# A nanobody against a bacterial phosphate transport regulator

The target is a bacterial phosphate transport regulator: MPKFNLMSYIMPPEDKMFFTLFQDSAEICKLSAKLYNEVLETKLTEEKKETALKYRKKGKLSYKLVLKQLNKSFITPIEREDIQYIAVQLNKINKKIVKACLNLEVYHLTEYTEEMKEQALTLVSATEQLGDIIKKFKKVSDVDDITKSNIAMKELETHGDEIHLKAMSELFSGKFDTLDVIKLRDMYKEIENALDACFNVSDTILSVVLKGA

The starting binder is a nanobody (VHH): QVQLQESGGGLVQAGGSLKLSCTASGLVLVLYRGGWFRQIARKKREFVASISDDGSTTNYLDSVKGRFIISRDDAKNTLYLQMNSLKPEDTAVYYCAATQEAGSSTSASYYQYWGQGTQVTVSS

This is the structural model for those sequences.
Amino acid sequence: MPKFNLMSYIMPPEDKMFFTLFQDSAEICKLSAKLYNEVLETKLTEEKKETALKYRKKGKLSYKLVLKQLNKSFITPIEREDIQYIAVQLNKINKKIVKACLNLEVYHLTEYTEEMKEQALTLVSATEQLGDIIKKFKKVSDVDDITKSNIAMKELETHGDEIHLKAMSELFSGKFDTLDVIKLRDMYKEIENALDACFNVSDTILSVVLKGA
Amino acid sequence: QVQLQESGGGLVQAGGSLKLSCTASGLVLVLYRGGWFRQIARKKREFVASISDDGSTTNYLDSVKGRFIISRDDAKNTLYLQMNSLKPEDTAVYYCAATQEAGSSTSASYYQYWGQGTQVTVSS
Repeated sequence: MPKFNLMSYIMPPEDKMFFTLFQDSAEICKLSAKLYNEVLETKLTEEKKETALKYRKKGKLSYKLVLKQLNKSFITPIEREDIQYIAVQLNKINKKIVKACLNLEVYHLTEYTEEMKEQALTLVSATEQLGDIIKKFKKVSDVDDITKSNIAMKELETHGDEIHLKAMSELFSGKFDTLDVIKLRDMYKEIENALDACFNVSDTILSVVLKGA
Repeated sequence: QVQLQESGGGLVQAGGSLKLSCTASGLVLVLYRGGWFRQIARKKREFVASISDDGSTTNYLDSVKGRFIISRDDAKNTLYLQMNSLKPEDTAVYYCAATQEAGSSTSASYYQYWGQGTQVTVSS
């Protein structure tokens, strides 16, 4: 009797595996965003730093599992290019959030601006919306339902742009010394880029669904 | 959706053994920490055992140490609890749980997903 891979019965070759990995990655992004928000309301402790590093490791593992699944799949449920792009973007979101969190220590930031806190709340909402659109993608939801989720993500990305412009205006107003401007600009940039990547995933999902319609 | 489905519960004589299984769907278990909890009628859910995502760290309730063994088979997306030398006080509904959330492995509040539970009854 040849040895069966019981995994093929429990986890069928149909590509719910790709969507499941996307969901797991989006959850890690949400946990990282919530951690960053919590740190801004308290402080970066050694325990929270270890947590951030664990979330980064798990995000990297999820990405590697997508690549492994691509290598062993002869047929994929959507274009391989789109699978890889979504996986890259999900990994990038997590990487940027964790980097922002660790940079609070690296930059010796002792005070957090209102715009940093507003960005963090917006990012938590965006990572929640990311989980929502991926869930709908997995279920092959109606195009209208996915479009509504994409619009909601665009609104969050637009809100992030508004916060970013306000933050940059304050940074260059003359209220901060030069070193603080550099540090805070970098912090704002990391989170803005994470928000952009959330929308890029959402927009790619909508594009994929429209092509199959 | 994420589902954790326990199996292997039942009635067993004191001193006997049972092996509980928890098969996950809608998540990839290697990305998760796993745990087993139990609930004796109307009492708080009690920690029993936990295992880290890489399997390197396990924790046990003191009263089950040396009798219960938690394990994982990530290829089968399944978490196990081998229960040996069962006592009547082990009678409970057993729940498997999984989480990506960091924090205490012994606190139910850190576990994101839960099974429906399986009854284990140990008779005298």

The site is a helical surface formed by target residues from Met17 to Leu31 and from Thr51 to Leu65, where leucines and an isoleucine lie among acidic and lysine side chains. The nanobody approaches it with all three CDR loops. Numbering is sequential along each chain, without an antibody scheme, and both chains have a Leu31. All structures and binding outcomes here are computed, and none has been measured.

## Round 1: Gln100→Leu/Glu101→Tyr

In CDR3, Gln100 lies against target Glu27 and Ile28 and hydrogen-bonds with Asp24 and Lys58, while Glu101 rests on target Leu31. The modeled pair appears to enhance binding and becomes the incumbent.

Leu100 gives up the hydrogen bonds but keeps the packing, and Tyr101 stays on target Leu31. Binder Leu31 gains a backbone hydrogen bond to target Lys58, and binder Ala102 reaches Lys54. Less polar side chains probably suit this hydrophobic patch, though neither mutation can take the credit alone.

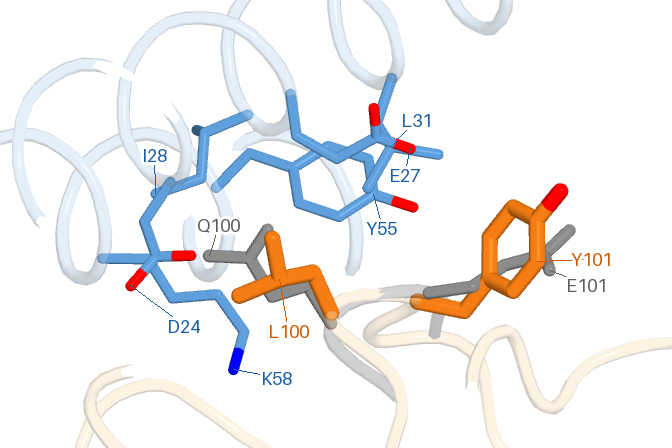
Gln100→Leu/Glu101→Tyr near target Glu27, Ile28 and Leu31, with old side chains gray, new ones orange and target residues blue. Here and below, any dashes link polar atoms that lie close in one sampled model; the text follows the consensus of the predictions, so the two can differ.

## Round 2: Leu100→Tyr/Ser104→Thr

Leu100 sits against target Glu27 and Ile28, and Ser104 only grazes target Glu47. Relative to the incumbent, this pair makes the predicted interaction far weaker.

No reliable pose emerges. Tyrosine may be too bulky at position 100, but a contribution from Thr104 cannot be excluded.

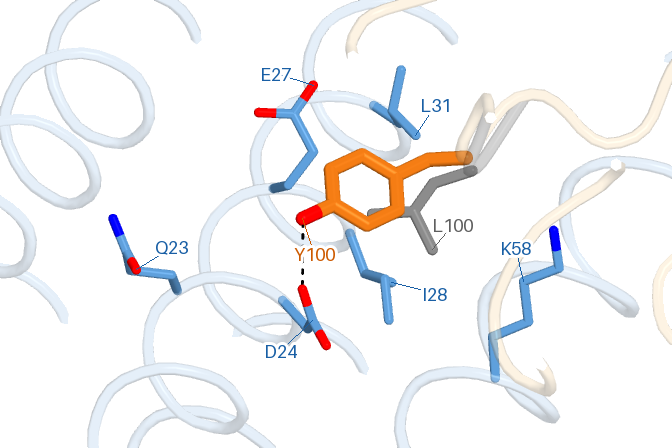
Leu100→Tyr beside target Asp24, Glu27 and Ile28.

## Round 3: Leu100→Pro

The same leucine, lying on target Glu27 and Ile28, now changes alone. In this binder, proline sharply reduces predicted binding.

The complex cannot be placed with confidence. Proline has less reach and restricts the backbone, so it plausibly disturbs both the packing and the shape of CDR3.

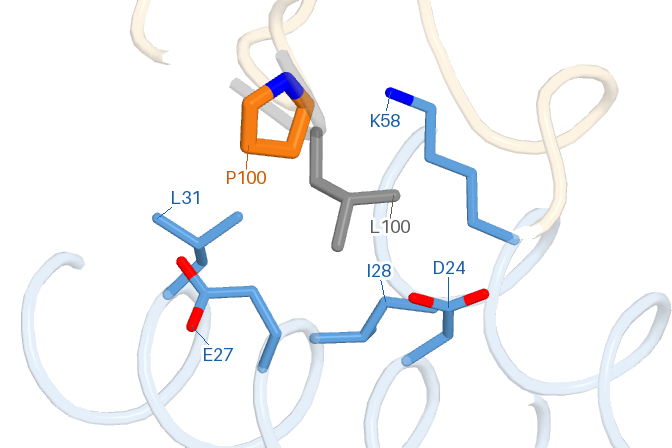
Leu100→Pro beside target Glu27, Ile28 and Lys58.

## Round 4: Leu31→His/Leu100→Met

Binder Leu31, in CDR1, contacts target Asp24, Leu61 and Ser62, with its backbone bonded to Lys58. Leu100 meets target Glu27 and Ile28. The double substitution greatly reduces predicted affinity.

There is no dependable pose to inspect. A polar histidine may sit poorly against target Leu61, but the two effects cannot be separated here.

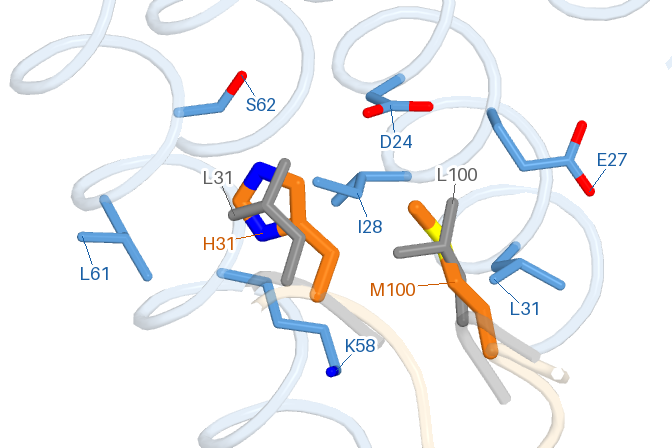
Leu31→His/Leu100→Met among target Asp24, Ile28, Leu61 and Ser62.

## Round 5: Val30→Ile

Val30 in CDR1 leans on target Leu61. Modeled with isoleucine there, binding appears essentially unaffected, and the incumbent stays.

Ile30 only brushes target Leu61 and Leu65, so the extra carbon seems to find no useful packing.

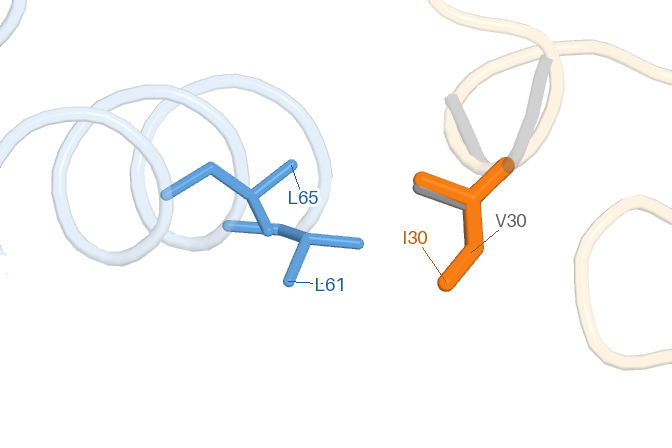
Val30→Ile near target Leu61 and Leu65.

## Round 6: Leu100→Ser/Tyr101→His

These neighbors cover target Glu27, Ile28 and Leu31. Against the incumbent, replacing both makes the computed interaction much weaker.

The pose is uncertain. Both new side chains are smaller and more polar, which probably leaves the hydrophobic patch poorly covered.

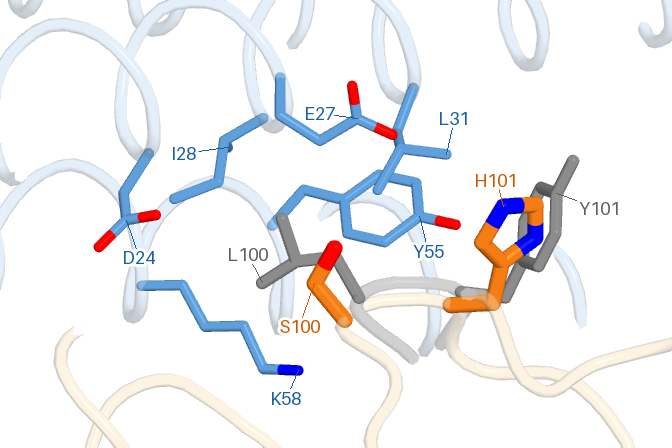
Leu100→Ser/Tyr101→His near target Glu27, Ile28 and Leu31.

## Round 7: Leu100→Met

Methionine alone now replaces the leucine that meets target Glu27 and Ile28. In this binder, it reduces predicted binding.

Met100 touches more of the target, spanning Asp24, Glu27, Ile28 and Leu31, yet binder Ala102 loses Lys54. Leucine's compact, branched shape may simply fit better. The milder loss also suggests that His31 did harm in round 4.

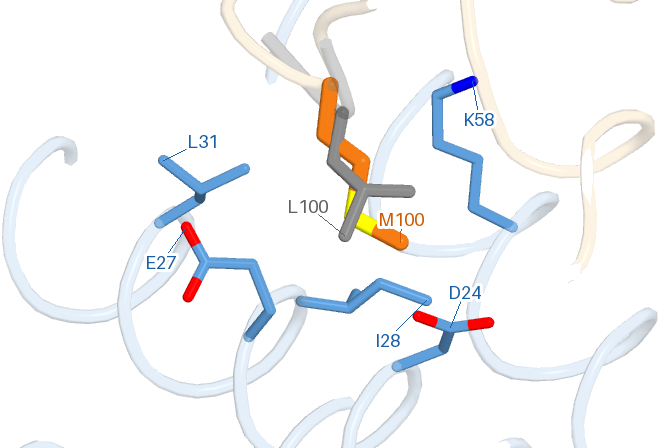
Leu100→Met among target Asp24, Glu27, Ile28 and Leu31.

## Round 8: Tyr111→Phe

Tyr111 in CDR3 has no lasting contact with the target. The substitution enhances predicted affinity and is carried forward.

Phe111 also stays off the target, while binder Ser104 gains a hydrogen bond to target Glu47. Removing the hydroxyl may shift how the loop sits, but no direct contact explains the gain.

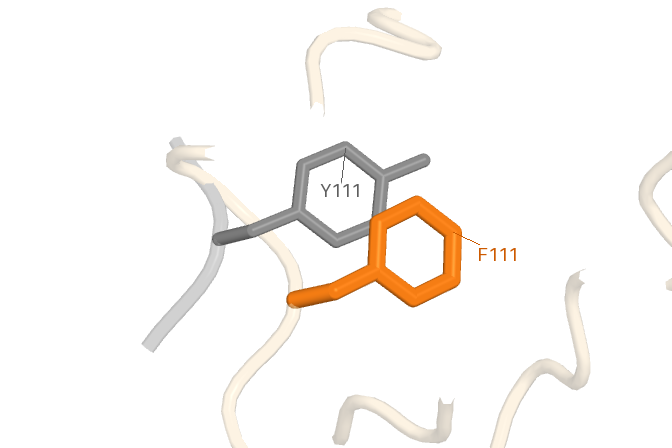
Tyr111→Phe, with no target residue close enough to draw.

## Round 9: Ala102→Phe

Ala102 nestles against target Lys54 and Tyr55, with a backbone hydrogen bond to Tyr55. Modeling phenylalanine here appears to impair binding severely.

Phe102 lies against target Lys54 and Lys58, and the Tyr55 contacts disappear. Binder Ser104 also loses its bond to Glu47, and Gln112 its packing against Glu27. The ring probably holds the loop away from a spot that alanine can approach closely.

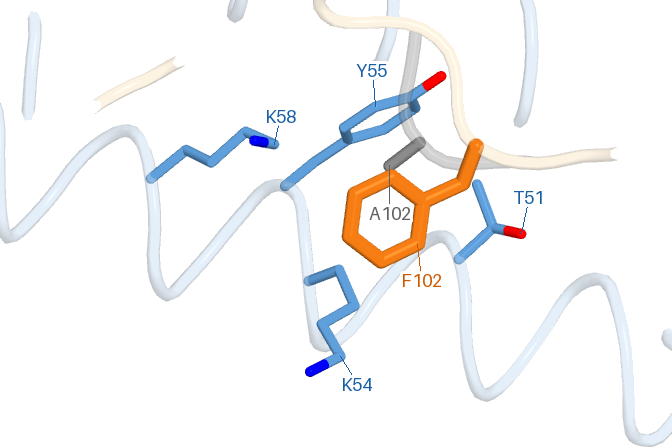
Ala102→Phe near target Lys54, Tyr55 and Lys58.

## Round 10: Val28→Ala/Leu29→Phe

In CDR1, Val28 rests on target Leu21, and Leu29 makes no consistent contact. Relative to the incumbent, the pair makes the predicted interaction stronger, and both mutations are kept.

Ala28 only skims target Met17, Leu21 and Leu65, Phe29 remains out of contact, and binder Gln112 loses its hydrogen bond to Glu27. These contacts do not explain the improvement, which might reflect a better CDR1 conformation.

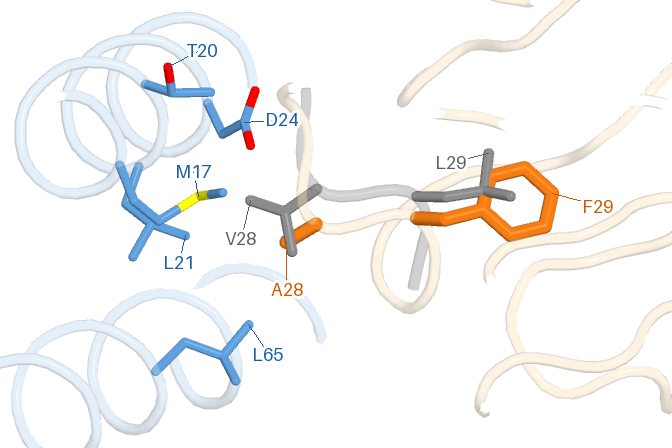
Val28→Ala/Leu29→Phe near target Met17, Leu21 and Leu65.

## Round 11: Leu27→Gly/Leu100→Tyr

Binder Leu27 lightly touches target Met17 and Thr20, and Leu100 now lies against target Asp24 and Glu27. In this binder, the combination strongly reduces predicted binding.

No convincing pose is found. Tyr100 is the feature shared with round 2, which makes it the likelier cause, although glycine could also loosen CDR1.

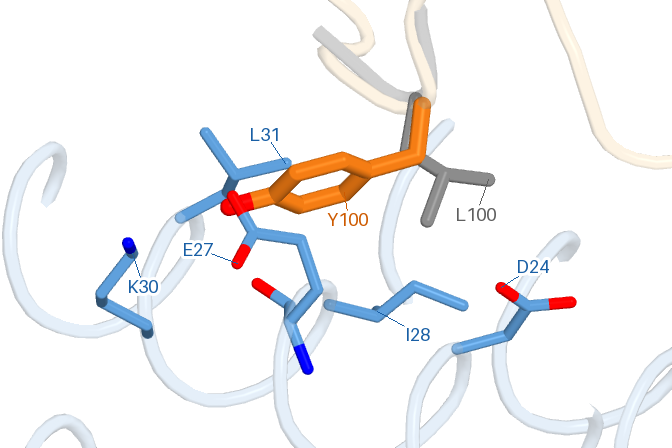
Leu100→Tyr near target Asp24, Glu27 and Ile28, with the variant laid onto the earlier design's pose.

## Round 12: Val30→Ala/Asp54→Leu

Val30 contacts target Leu61, and Asp54 in CDR2 sits just within reach of target Lys57. The double substitution lowers predicted affinity.

Ala30 scarcely reaches Leu61, and Leu54 moves against it instead. Binder Ala28 and Gln112 gain hydrogen bonds to Asp24 and Glu27 respectively, though Gln112 loses its packing. These gains may not repay the loss of valine's contact or of an acid near a lysine.

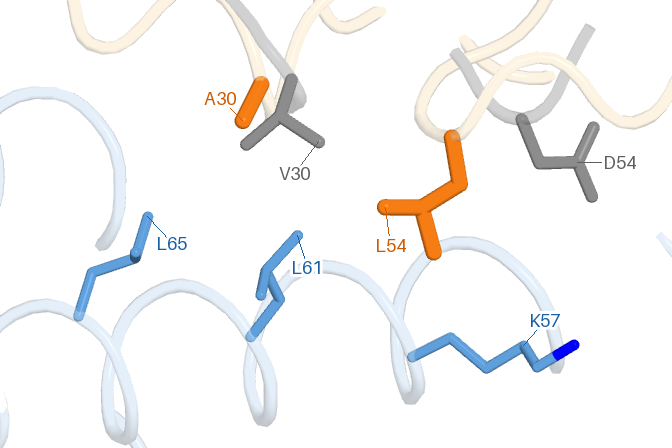
Val30→Ala/Asp54→Leu near target Lys57, Leu61 and Leu65.

## Round 13: Ala28→Ser/Ala102→Val

Ala28 skims target Met17, Leu21 and Leu65, while Ala102 fits against Lys54 and Tyr55. In the model, this pair appears to impair binding.

Ser28 keeps the same light contacts. Val102 retains the Tyr55 hydrogen bond and adds target Thr51 and Lys58, so lost contacts are not the explanation. Valine may crowd the site, or serine may suit its nonpolar surroundings poorly.

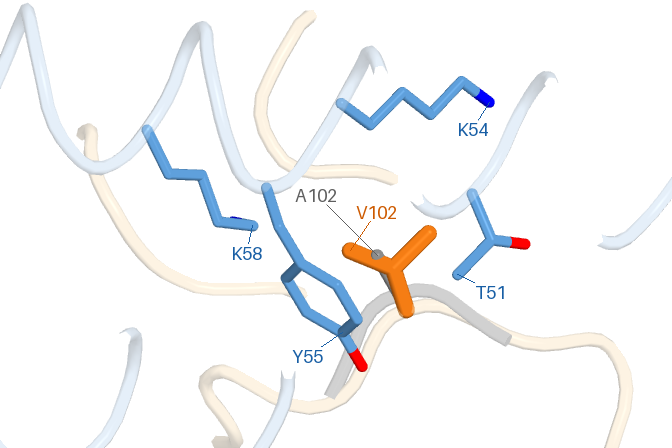
Ala102→Val among target Thr51, Lys54, Tyr55 and Lys58.

## Round 14: Leu31→Phe/Gly103→Ser

Binder Leu31 fits among target Asp24, Leu61, Ser62 and Leu65, its backbone bonded to Lys58. Gly103 grazes target Thr51 and Tyr55. Compared with the incumbent, the pair makes the predicted interaction far weaker.

The pose becomes unreliable. Phenylalanine could overfill the leucine's niche, or serine could strain a turn that needs glycine.

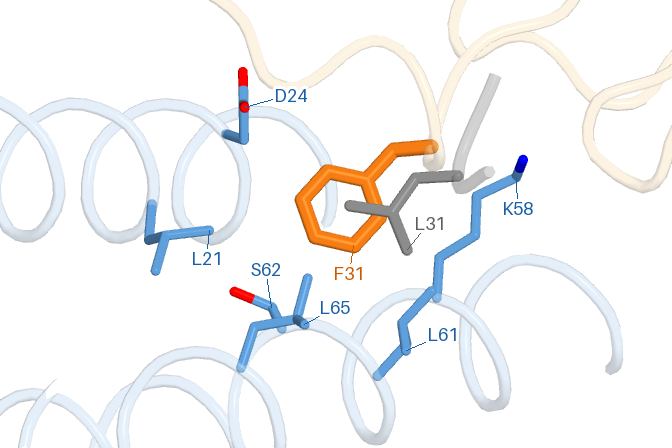
Leu31→Phe among target Asp24, Leu61, Ser62 and Leu65.

## Round 15: Tyr101→Lys

Tyr101 covers target Leu31. In this binder, lysine reduces predicted binding.

Lys101 still reaches that leucine, and binder Ala28, Ala102 and Gln112 pick up contacts, but binder Leu31 loses target Leu65 and Gln112 its packing against Glu27. A flexible, charged chain is probably a poorer cover for leucine than a broad ring.

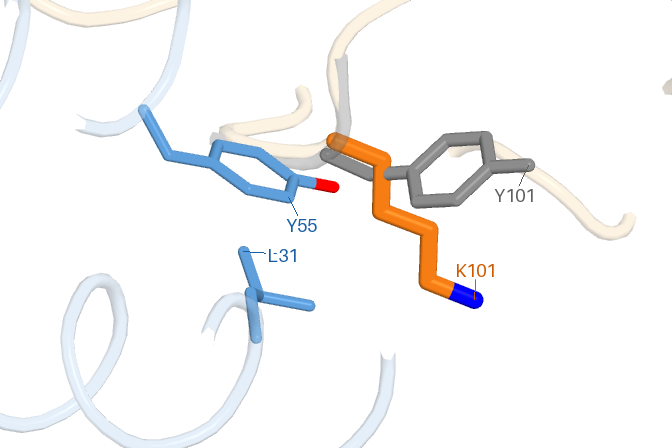
Tyr101→Lys beside target Leu31 and Tyr55.

## Round 16: Leu31→Val/Tyr32→Arg

Binder Leu31 occupies its niche beside target Leu61 and Leu65, and Tyr32 both lies against and hydrogen-bonds to target Asp24. The double substitution greatly reduces predicted affinity.

The nanobody adopts a different pose, with Val31 off the target and Arg32 forming a salt bridge to target Glu128. Changing both residues probably removes CDR1's anchor at the original site.

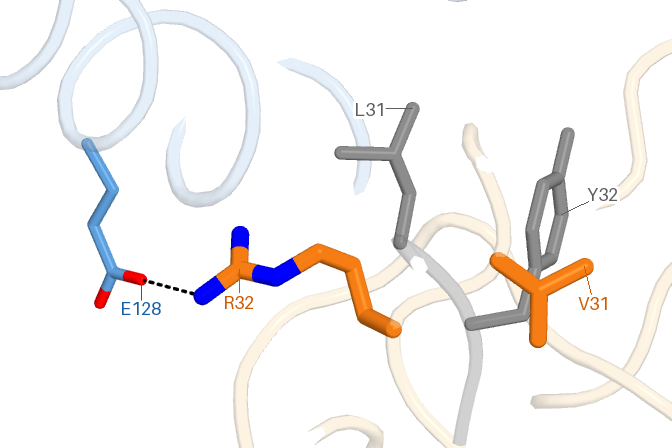
Leu31→Val/Tyr32→Arg near target Glu128, with the old binder laid onto the new pose.

## What this target wants

The best design is the incumbent from round 10, carrying Val28→Ala/Leu29→Phe/Gln100→Leu/Glu101→Tyr/Tyr111→Phe. It has a confidently modeled interface and is predicted to bind far better than the start.

Its sequence is: QVQLQESGGGLVQAGGSLKLSCTASGLAFVLYRGGWFRQIARKKREFVASISDDGSTTNYLDSVKGRFIISRDDAKNTLYLQMNSLKPEDTAVYYCAATLYAGSSTSASYFQYWGQGTQVTVSS

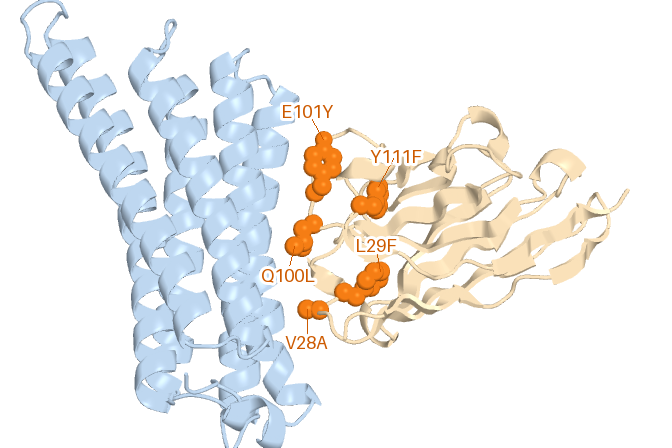
The final complex, with the target pale blue, the binder pale orange and side chains that differ from the start shown as orange spheres.

The predictions favor closely fitted, largely nonpolar side chains. In CDR3, that means leucine at 100 against target Asp24 and Glu27, tyrosine at 101 over target Leu31, and a small alanine at 102, whose backbone bonds to Tyr55. In CDR1, they favor valine or isoleucine at 30 near target Leu61 and keeping Leu31 and Tyr32, although those last two were only changed in pairs.

Binder Asp53, salt-bridged to target Lys58, and Gln112, against Glu27, complete the interface but were never varied. Ala28 with Phe29, and separately Phe111, appear to help indirectly.

The models argue against proline, methionine and probably tyrosine at 100, lysine at 101, and bulk at 102. Extra contacts alone are a poor guide, since variants with Met100 or Val102 touch more of the target at those positions and are still predicted to bind less well.